# Sequence changes in a minibinder against a Streptomyces EssD-like protein

The target was a Type VII secretion system protein EssD-like domain-containing protein from Streptomyces.

Target sequence: MATGAFATLTKADYTPPPRPGLKFGLPGLNSLPAGDRARGHLIGFSMGGSNTDTRNFVPMYQRANQTMFDHAEKVILGSITEGGNQFIQVTPVYGNRQSPIPTKVEFLSFGTKTVRCEFDNTATATYRCW

Starting binder sequence: EPYNEYSTPKGRKHVRRVLKIMFPDVPAKDIDKVNNEDDLFELLEKNEKLVMKAPAQSSQIHYFSADD

Predicted complex (target, then binder):
Amino acid sequence: MATGAFATLTKADYTPPPRPGLKFGLPGLNSLPAGDRARGHLIGFSMGGSNTDTRNFVPMYQRANQTMFDHAEKVILGSITEGGNQFIQVTPVYGNRQSPIPTKVEFLSFGTKTVRCEFDNTATATYRCW
Amino acid sequence: EPYNEYSTPKGRKHVRRVLKIMFPDVPAKDIDKVNNEDDLFELLEKNEKLVMKAPAQSSQIHYFSADD
Repeated sequence: MATGAFATLTKADYTPPPRPGLKFGLPGLNSLPAGDRARGHLIGFSMGGSNTDTRNFVPMYQRANQTMFDHAEKVILGSITEGGNQFIQVTPVYGNRQSPIPTKVEFLSFGTKTVRCEFDNTATATYRCW
Repeated sequence: EPYNEYSTPKGRKHVRRVLKIMFPDVPAKDIDKVNNEDDLFELLEKNEKLVMKAPAQSSQIHYFSADD
């Protein structure tokens, strides 16, 4: 059960597409609606995150996963591809210790750019950033 | 009750240990005060120059999992 990831990132960590496919199981993934489930990276592949370490993944609604990319990960990618330096903390928050699916993901990044967002892990993919 | 990496004393100790590895020039006494995300944000702001320098010295990724 993944509880977080910390990273220090620079341009050298940028990993351009294409991304290899993912085929491992995650506890709780199949309880999400078919067609709206994702193996959500904590540290995205494009930012150098592992595609094989299961500690880098949580079950997410696909829409929530996309919202995190659009509003946080893109900012980090823009920073490091232009030579910026970023620290990142990505923290899944669970309703309790027995829950296999986080209720939200907290995204903090500090460096050339500051990002501080919370992404609700819901079908509506609500979120806030500061 | 919400659960994350800061929810247990063991989780908080692990976070602090990783922060000391990632930021060896940030005073350990200040890292030891981190108990939650707000504390981490304040630590990073206080130590901005050191935090900005660390990625250029060594890129690192650390993953956390719940105790088994």

All structures and outcomes described here were computed predictions, and no affinity was measured.

## 1. E37Q

Binder E37, in helix 3, lay against target L108, close to the like charge of target E106. E37Q was expected to improve binding and replaced the starting design as the reference. Q37 kept the L108 contact and hydrogen-bonded to target Q89, as did binder E5. Relief of charge repulsion may have helped in this sequence context.

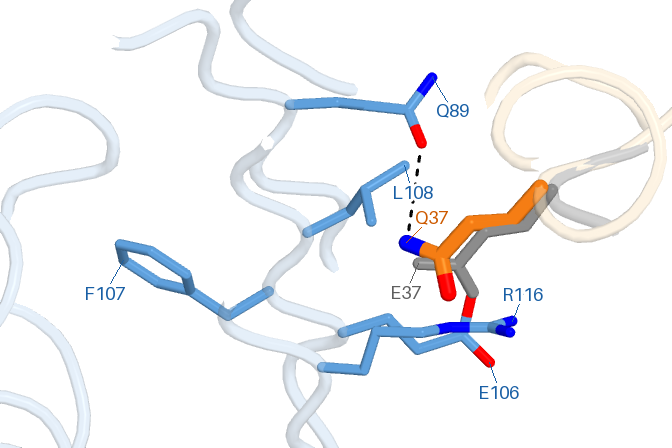
E37Q near target Q89, E106 and L108, with the old side chain gray, the new one orange and target residues blue. Each close-up shows one of several predicted models, with close polar atoms joined by dashes; some don't hold up in repeat predictions, and the text doesn't count them.

## 2. P55L

Binder P55, in helix 3, touched target T8 and N85. When modelled, P55L helped binding greatly, and this mutant became the reference. Leucine retained both contacts and also reached target Q86 and F87. Its longer nonpolar side chain probably filled space that proline had left open.

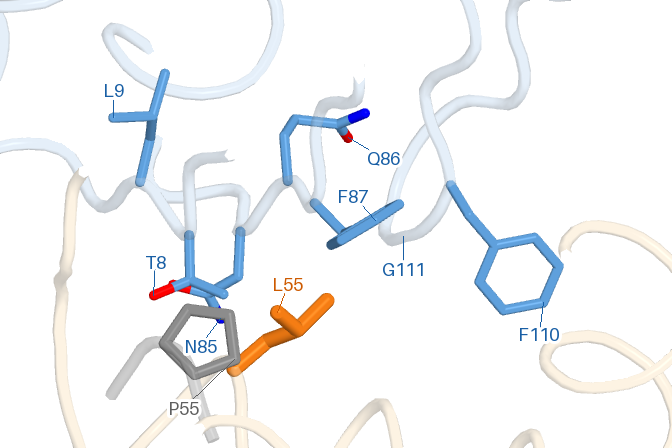
P55L beside target T8, N85, Q86 and F87.

## 3. L55F

Binder L55, contacting target T8, N85, Q86 and F87, was changed to phenylalanine. The mutant lost predicted affinity, so leucine stayed. F55 touched the same residues, leaving the loss unexplained by contacts alone; a rigid ring may have fitted less well than a branched chain.

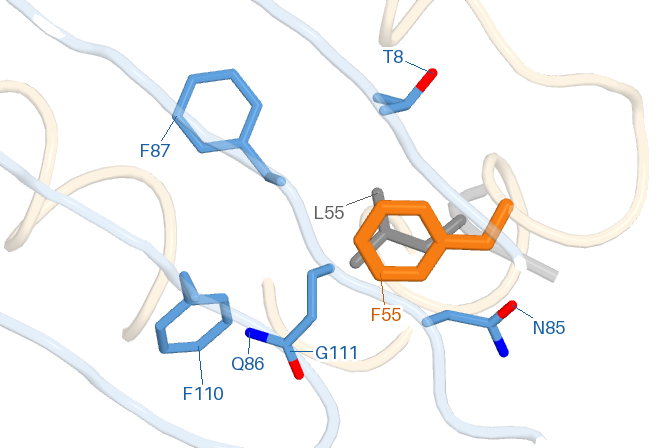
L55F beside target T8, N85, Q86 and F87.

## 4. A66G

Binder A66, in the C-terminal loop, rested on target M1 and shared a backbone hydrogen bond with it. The A66G mutant was predicted to associate about as readily as the reference and was not retained. Glycine kept only the hydrogen bond, suggesting that the methyl group contributed little.

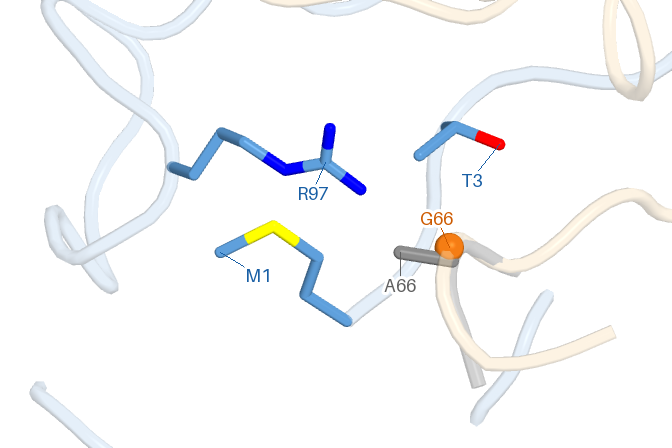
A66G near target M1, T3 and R97.

## 5. E48Y+D68R

Binder E48, in helix 3, touched target F110, while the binder's terminal D68 formed a salt bridge with target R55. E48Y+D68R did not appreciably alter computed binding and was set aside. Y48 still met F110, but R68 had no stable partner. Either the salt bridge mattered little or the two changes offset each other.

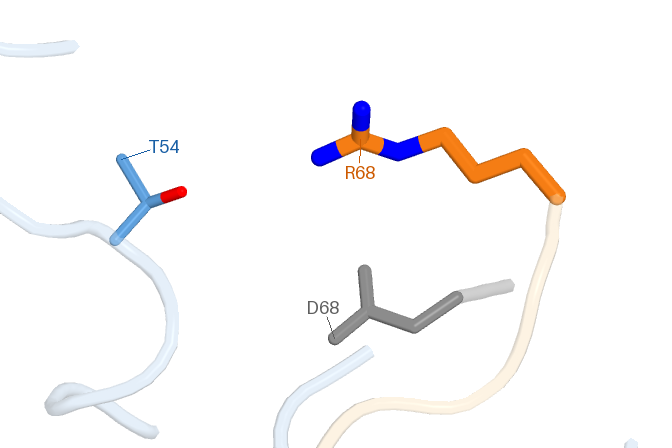
D68R near target T54, with the old binder superimposed on the new pose.

## 6. N4L

Binder N4, in the N-terminal loop, lay against target T91 and V93. N4L was expected to weaken binding and was dropped. Leucine contacted target T3 instead, and neighbouring binder Y3 lost its backbone hydrogen bond to target Y94 and its contacts with target T3 and N96. Asparagine probably helped hold this loop in place.

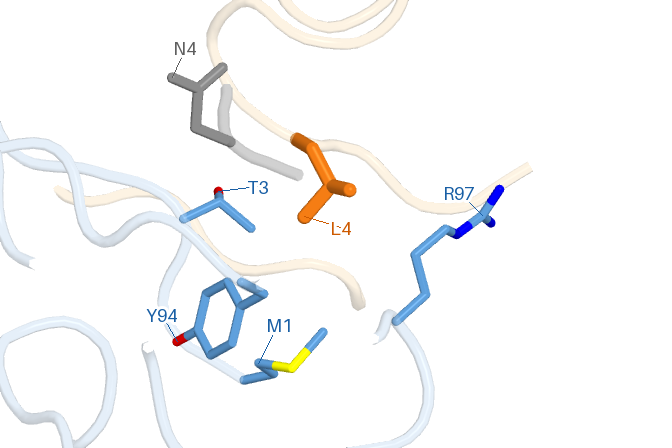
N4L near target M1, T3, Y94 and R97, with the old binder superimposed on the new pose.

## 7. L44K+E45D

In binder helix 3, L44 touched target F87 and F110, and E45 touched F110. Modelled together, L44K+E45D hurt binding, and the reference stood. K44 reached only F110, D45 made no steady contact, and binder E48 also lost F110. Placing a charge on this aromatic patch was a plausible cause, although neither change was tested alone.

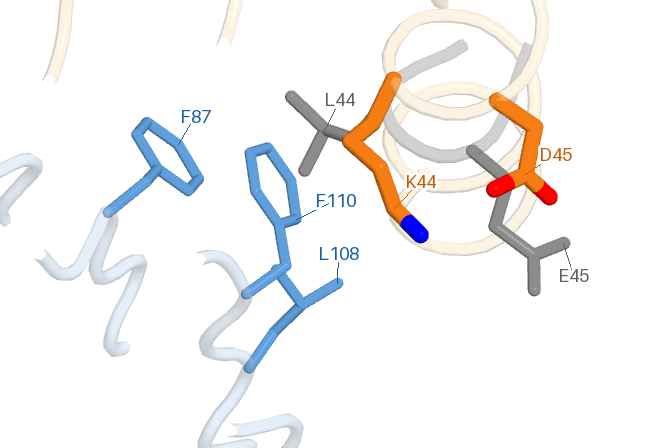
L44K+E45D opposite target F87, L108 and F110.

## 8. V18L+F41Y

Binder V18, in helix 1, touched target F6, while binder F41, in helix 3, covered target L108, F110, T114 and R116. The V18L+F41Y mutant roughly kept its predicted affinity and was not adopted. L18 remained on F6, and Y41 kept all those partners except T114. These conservative changes apparently preserved the main hydrophobic packing.

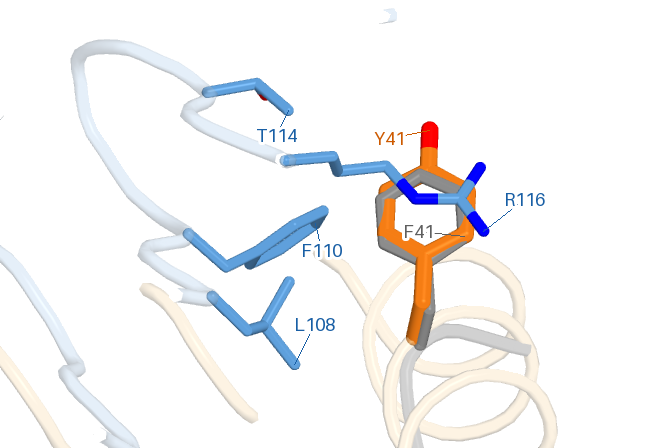
F41Y against target L108, F110, T114 and R116.

## 9. Y63P

Y63, in the binder's strand, contacted target A5, S50, D53, R55 and N56, with hydrogen bonds to S50 and R55. The Y63P mutant was computed to associate about as readily as the reference, which was kept. Proline touched only R55 and N56 and lost both hydrogen bonds. New bonds from binder Q37 to the backbone of target Q89 and E106 may have compensated, but the contacts did not clearly explain this tolerance.

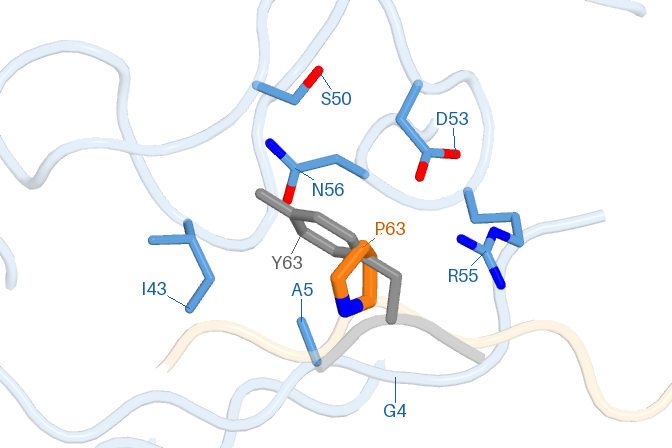
Y63P among target A5, S50, D53, R55 and N56.

## 10. E1Q+E5L

In the binder's N-terminal loop, E1 grazed target Y94, G95 and N96, while E5 touched target T3, F6 and T91 and hydrogen-bonded to Q89 and T91. E1Q+E5L boosted predicted binding and became the reference. Q1 remained peripheral. L5 gave up the hydrogen bonds and lay on target T3 and F6, and binder L19 and L40 also gained contact with F6. A more hydrophobic enclosure of that ring, or less negative charge, may have helped; the two changes were not separated.

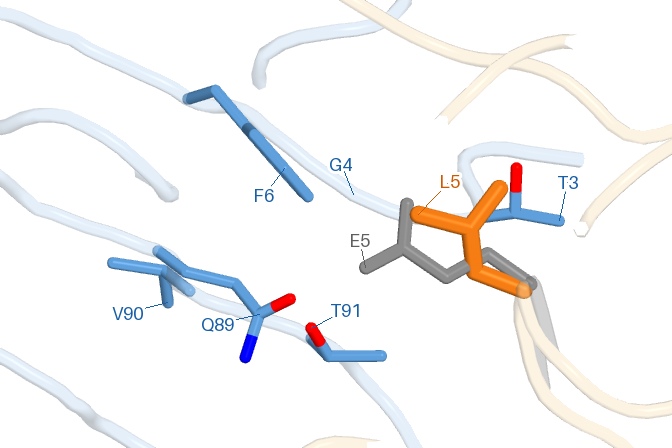
E5L near target T3, F6, Q89 and T91.

## 11. Q37E+E48K

In binder helix 3, Q37 touched target L108 and E48 touched target F110. Q37E+E48K was expected to leave binding essentially as it was, and was not carried forward. Both contacts persisted, although E37 again sat near the like charge of target E106. Position 48 had now accepted glutamate, tyrosine and lysine, suggesting that its contact required no particular charge.

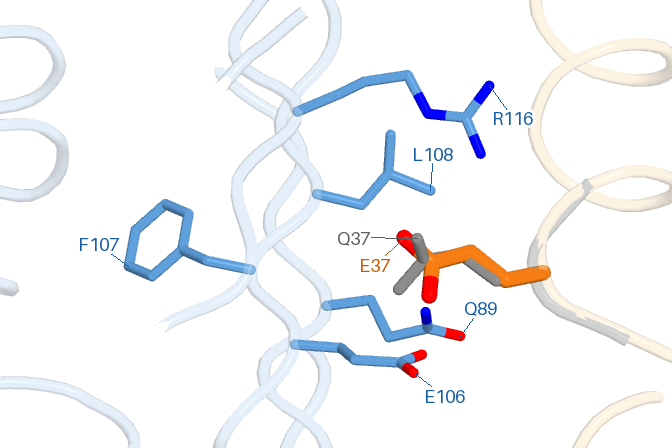
Q37E near target Q89, E106 and L108.

## 12. L5M+Q60L

Binder L5 lay on target T3 and F6, and Q60, in the binder's strand, hydrogen-bonded through its backbone to target T8. In the model, L5M+Q60L neither helped nor hurt binding appreciably and was not kept. M5 added contacts with target G4 and T91, while L60 preserved the bonds to T8. Methionine probably served as a comparable nonpolar group, and backbone pairing evidently did not need glutamine.

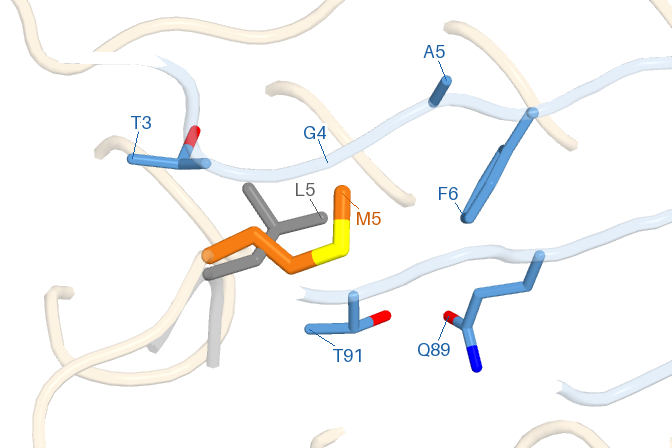
L5M beside target T3, G4, F6 and T91.

## 13. Q37E

Binder Q37, resting on target L108, was returned to glutamate on its own. The mutant kept about the same predicted affinity, and Q37 stayed. E37 left L108 and hydrogen-bonded to target Q89, still near target E106. The earlier advantage of glutamine thus seemed to depend on context, perhaps on the acidic residues since removed from the binder's N-terminal loop.

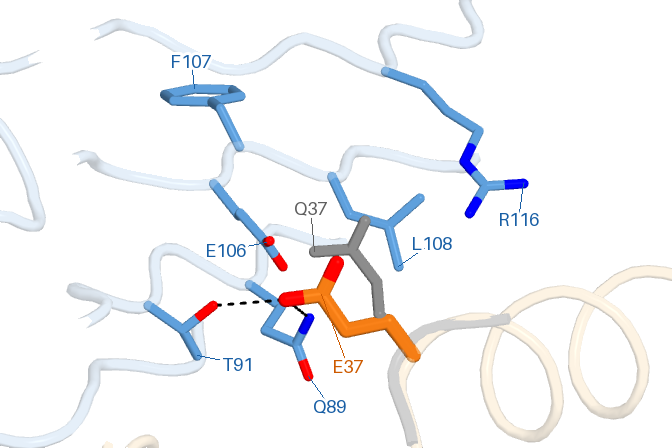
Q37E near target Q89, T91, E106 and L108.

## 14. P2F

Binder P2, in the N-terminal loop, only brushed target V93, Y94 and G95. The P2F mutant was predicted to associate about as readily as the reference and was not adopted. Phenylalanine settled against V93, a contact possibly too peripheral to matter.

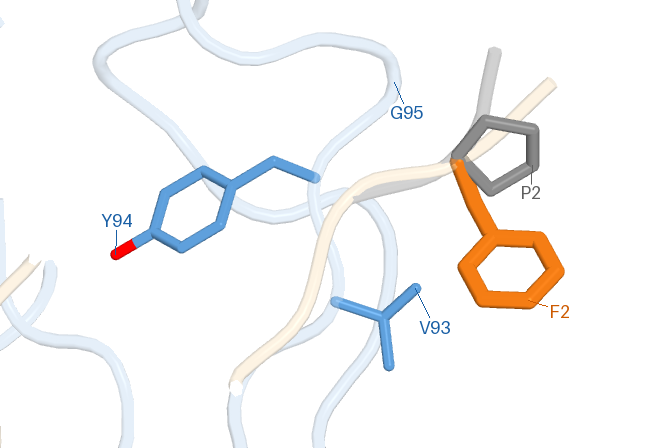
P2F beside target V93, Y94 and G95.

## 15. A66R

Binder A66, which met target M1 through packing and a backbone hydrogen bond, was changed to arginine. A66R did not notably alter modelled binding, so alanine remained. R66 kept both interactions and also touched target R97, hydrogen-bonding to its backbone, while binder Y3 lost contact with target M1 and T3. As with glycine, the preserved backbone bond probably mattered more than the side chain.

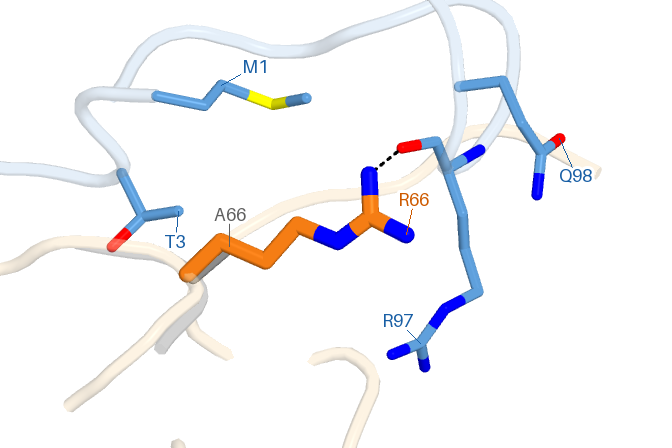
A66R near target M1, T3, R97 and Q98.

## 16. L55F

Binder L55, still against target T8, N85, Q86 and F87, was changed to phenylalanine in the newer reference. L55F was again expected to weaken binding and was rejected. Its partners were unchanged, while binder V18 lost contact with target F6. A loss in both backgrounds suggested that side-chain shape mattered more here than added bulk.

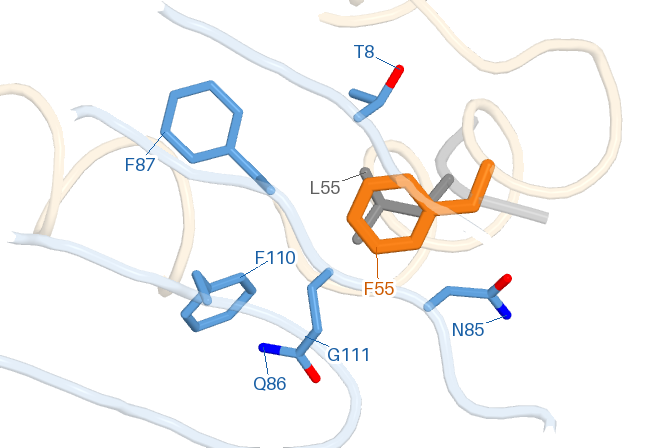
L55F beside target T8, N85, Q86 and F87.

## 17. S65D

S65, in the binder's strand, touched target R55 and hydrogen-bonded through its backbone to target T3. When modelled, S65D made little difference to binding and was not retained. Aspartate kept both interactions but formed no salt bridge with R55, which may explain why the added charge brought no benefit.

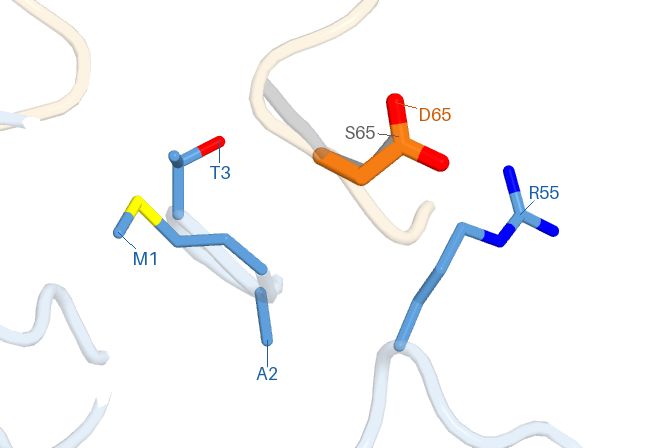
S65D near target M1, A2, T3 and R55.

## Final design and what the predictions favored

The best design carried E1Q+E5L+E37Q+P55L and was predicted to bind far better than the starting design, with a confidently modelled interface.

Final binder sequence: QPYNLYSTPKGRKHVRRVLKIMFPDVPAKDIDKVNNQDDLFELLEKNEKLVMKALAQSSQIHYFSADD

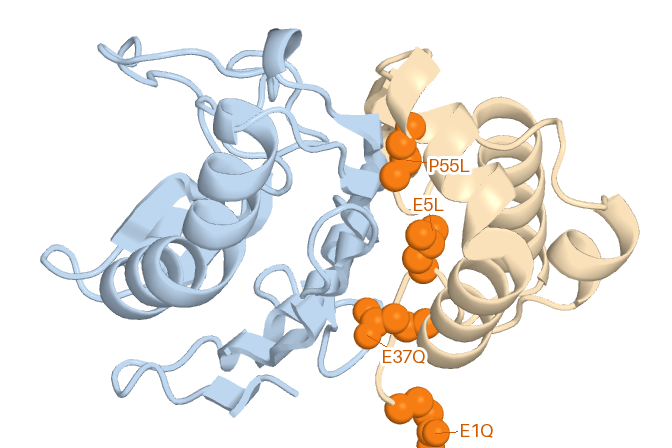
The final complex, with the target pale blue, the binder pale orange and side chains that differ from the start as orange spheres.

The predictions favored nonpolar coverage of target F6, F87, L108 and F110. Binder L5, V15, V18, L19, M22 and L40 surrounded target F6, while binder L40, F41 and L44 covered the rest of this surface. The clearest preference was for leucine at binder position 55, over both proline and phenylalanine. Methionine at position 5, leucine at 18 and tyrosine at 41 were tolerated within paired changes.

The favored designs also paired the backbone of binder residues 60 to 66 with the target's N-terminal segment, from M1 to T8, and tolerated every side-chain change tried along that stretch. Uncharged residues at binder positions 1 and 5 were favored as a pair, whereas glutamine at 37 helped only in the starting background.

The changes to avoid were phenylalanine at binder position 55, leucine in place of the polar N4, and L44K+E45D against the aromatic patch. Extra contacts from the peripheral binder positions 2 and 66 brought no predicted gain.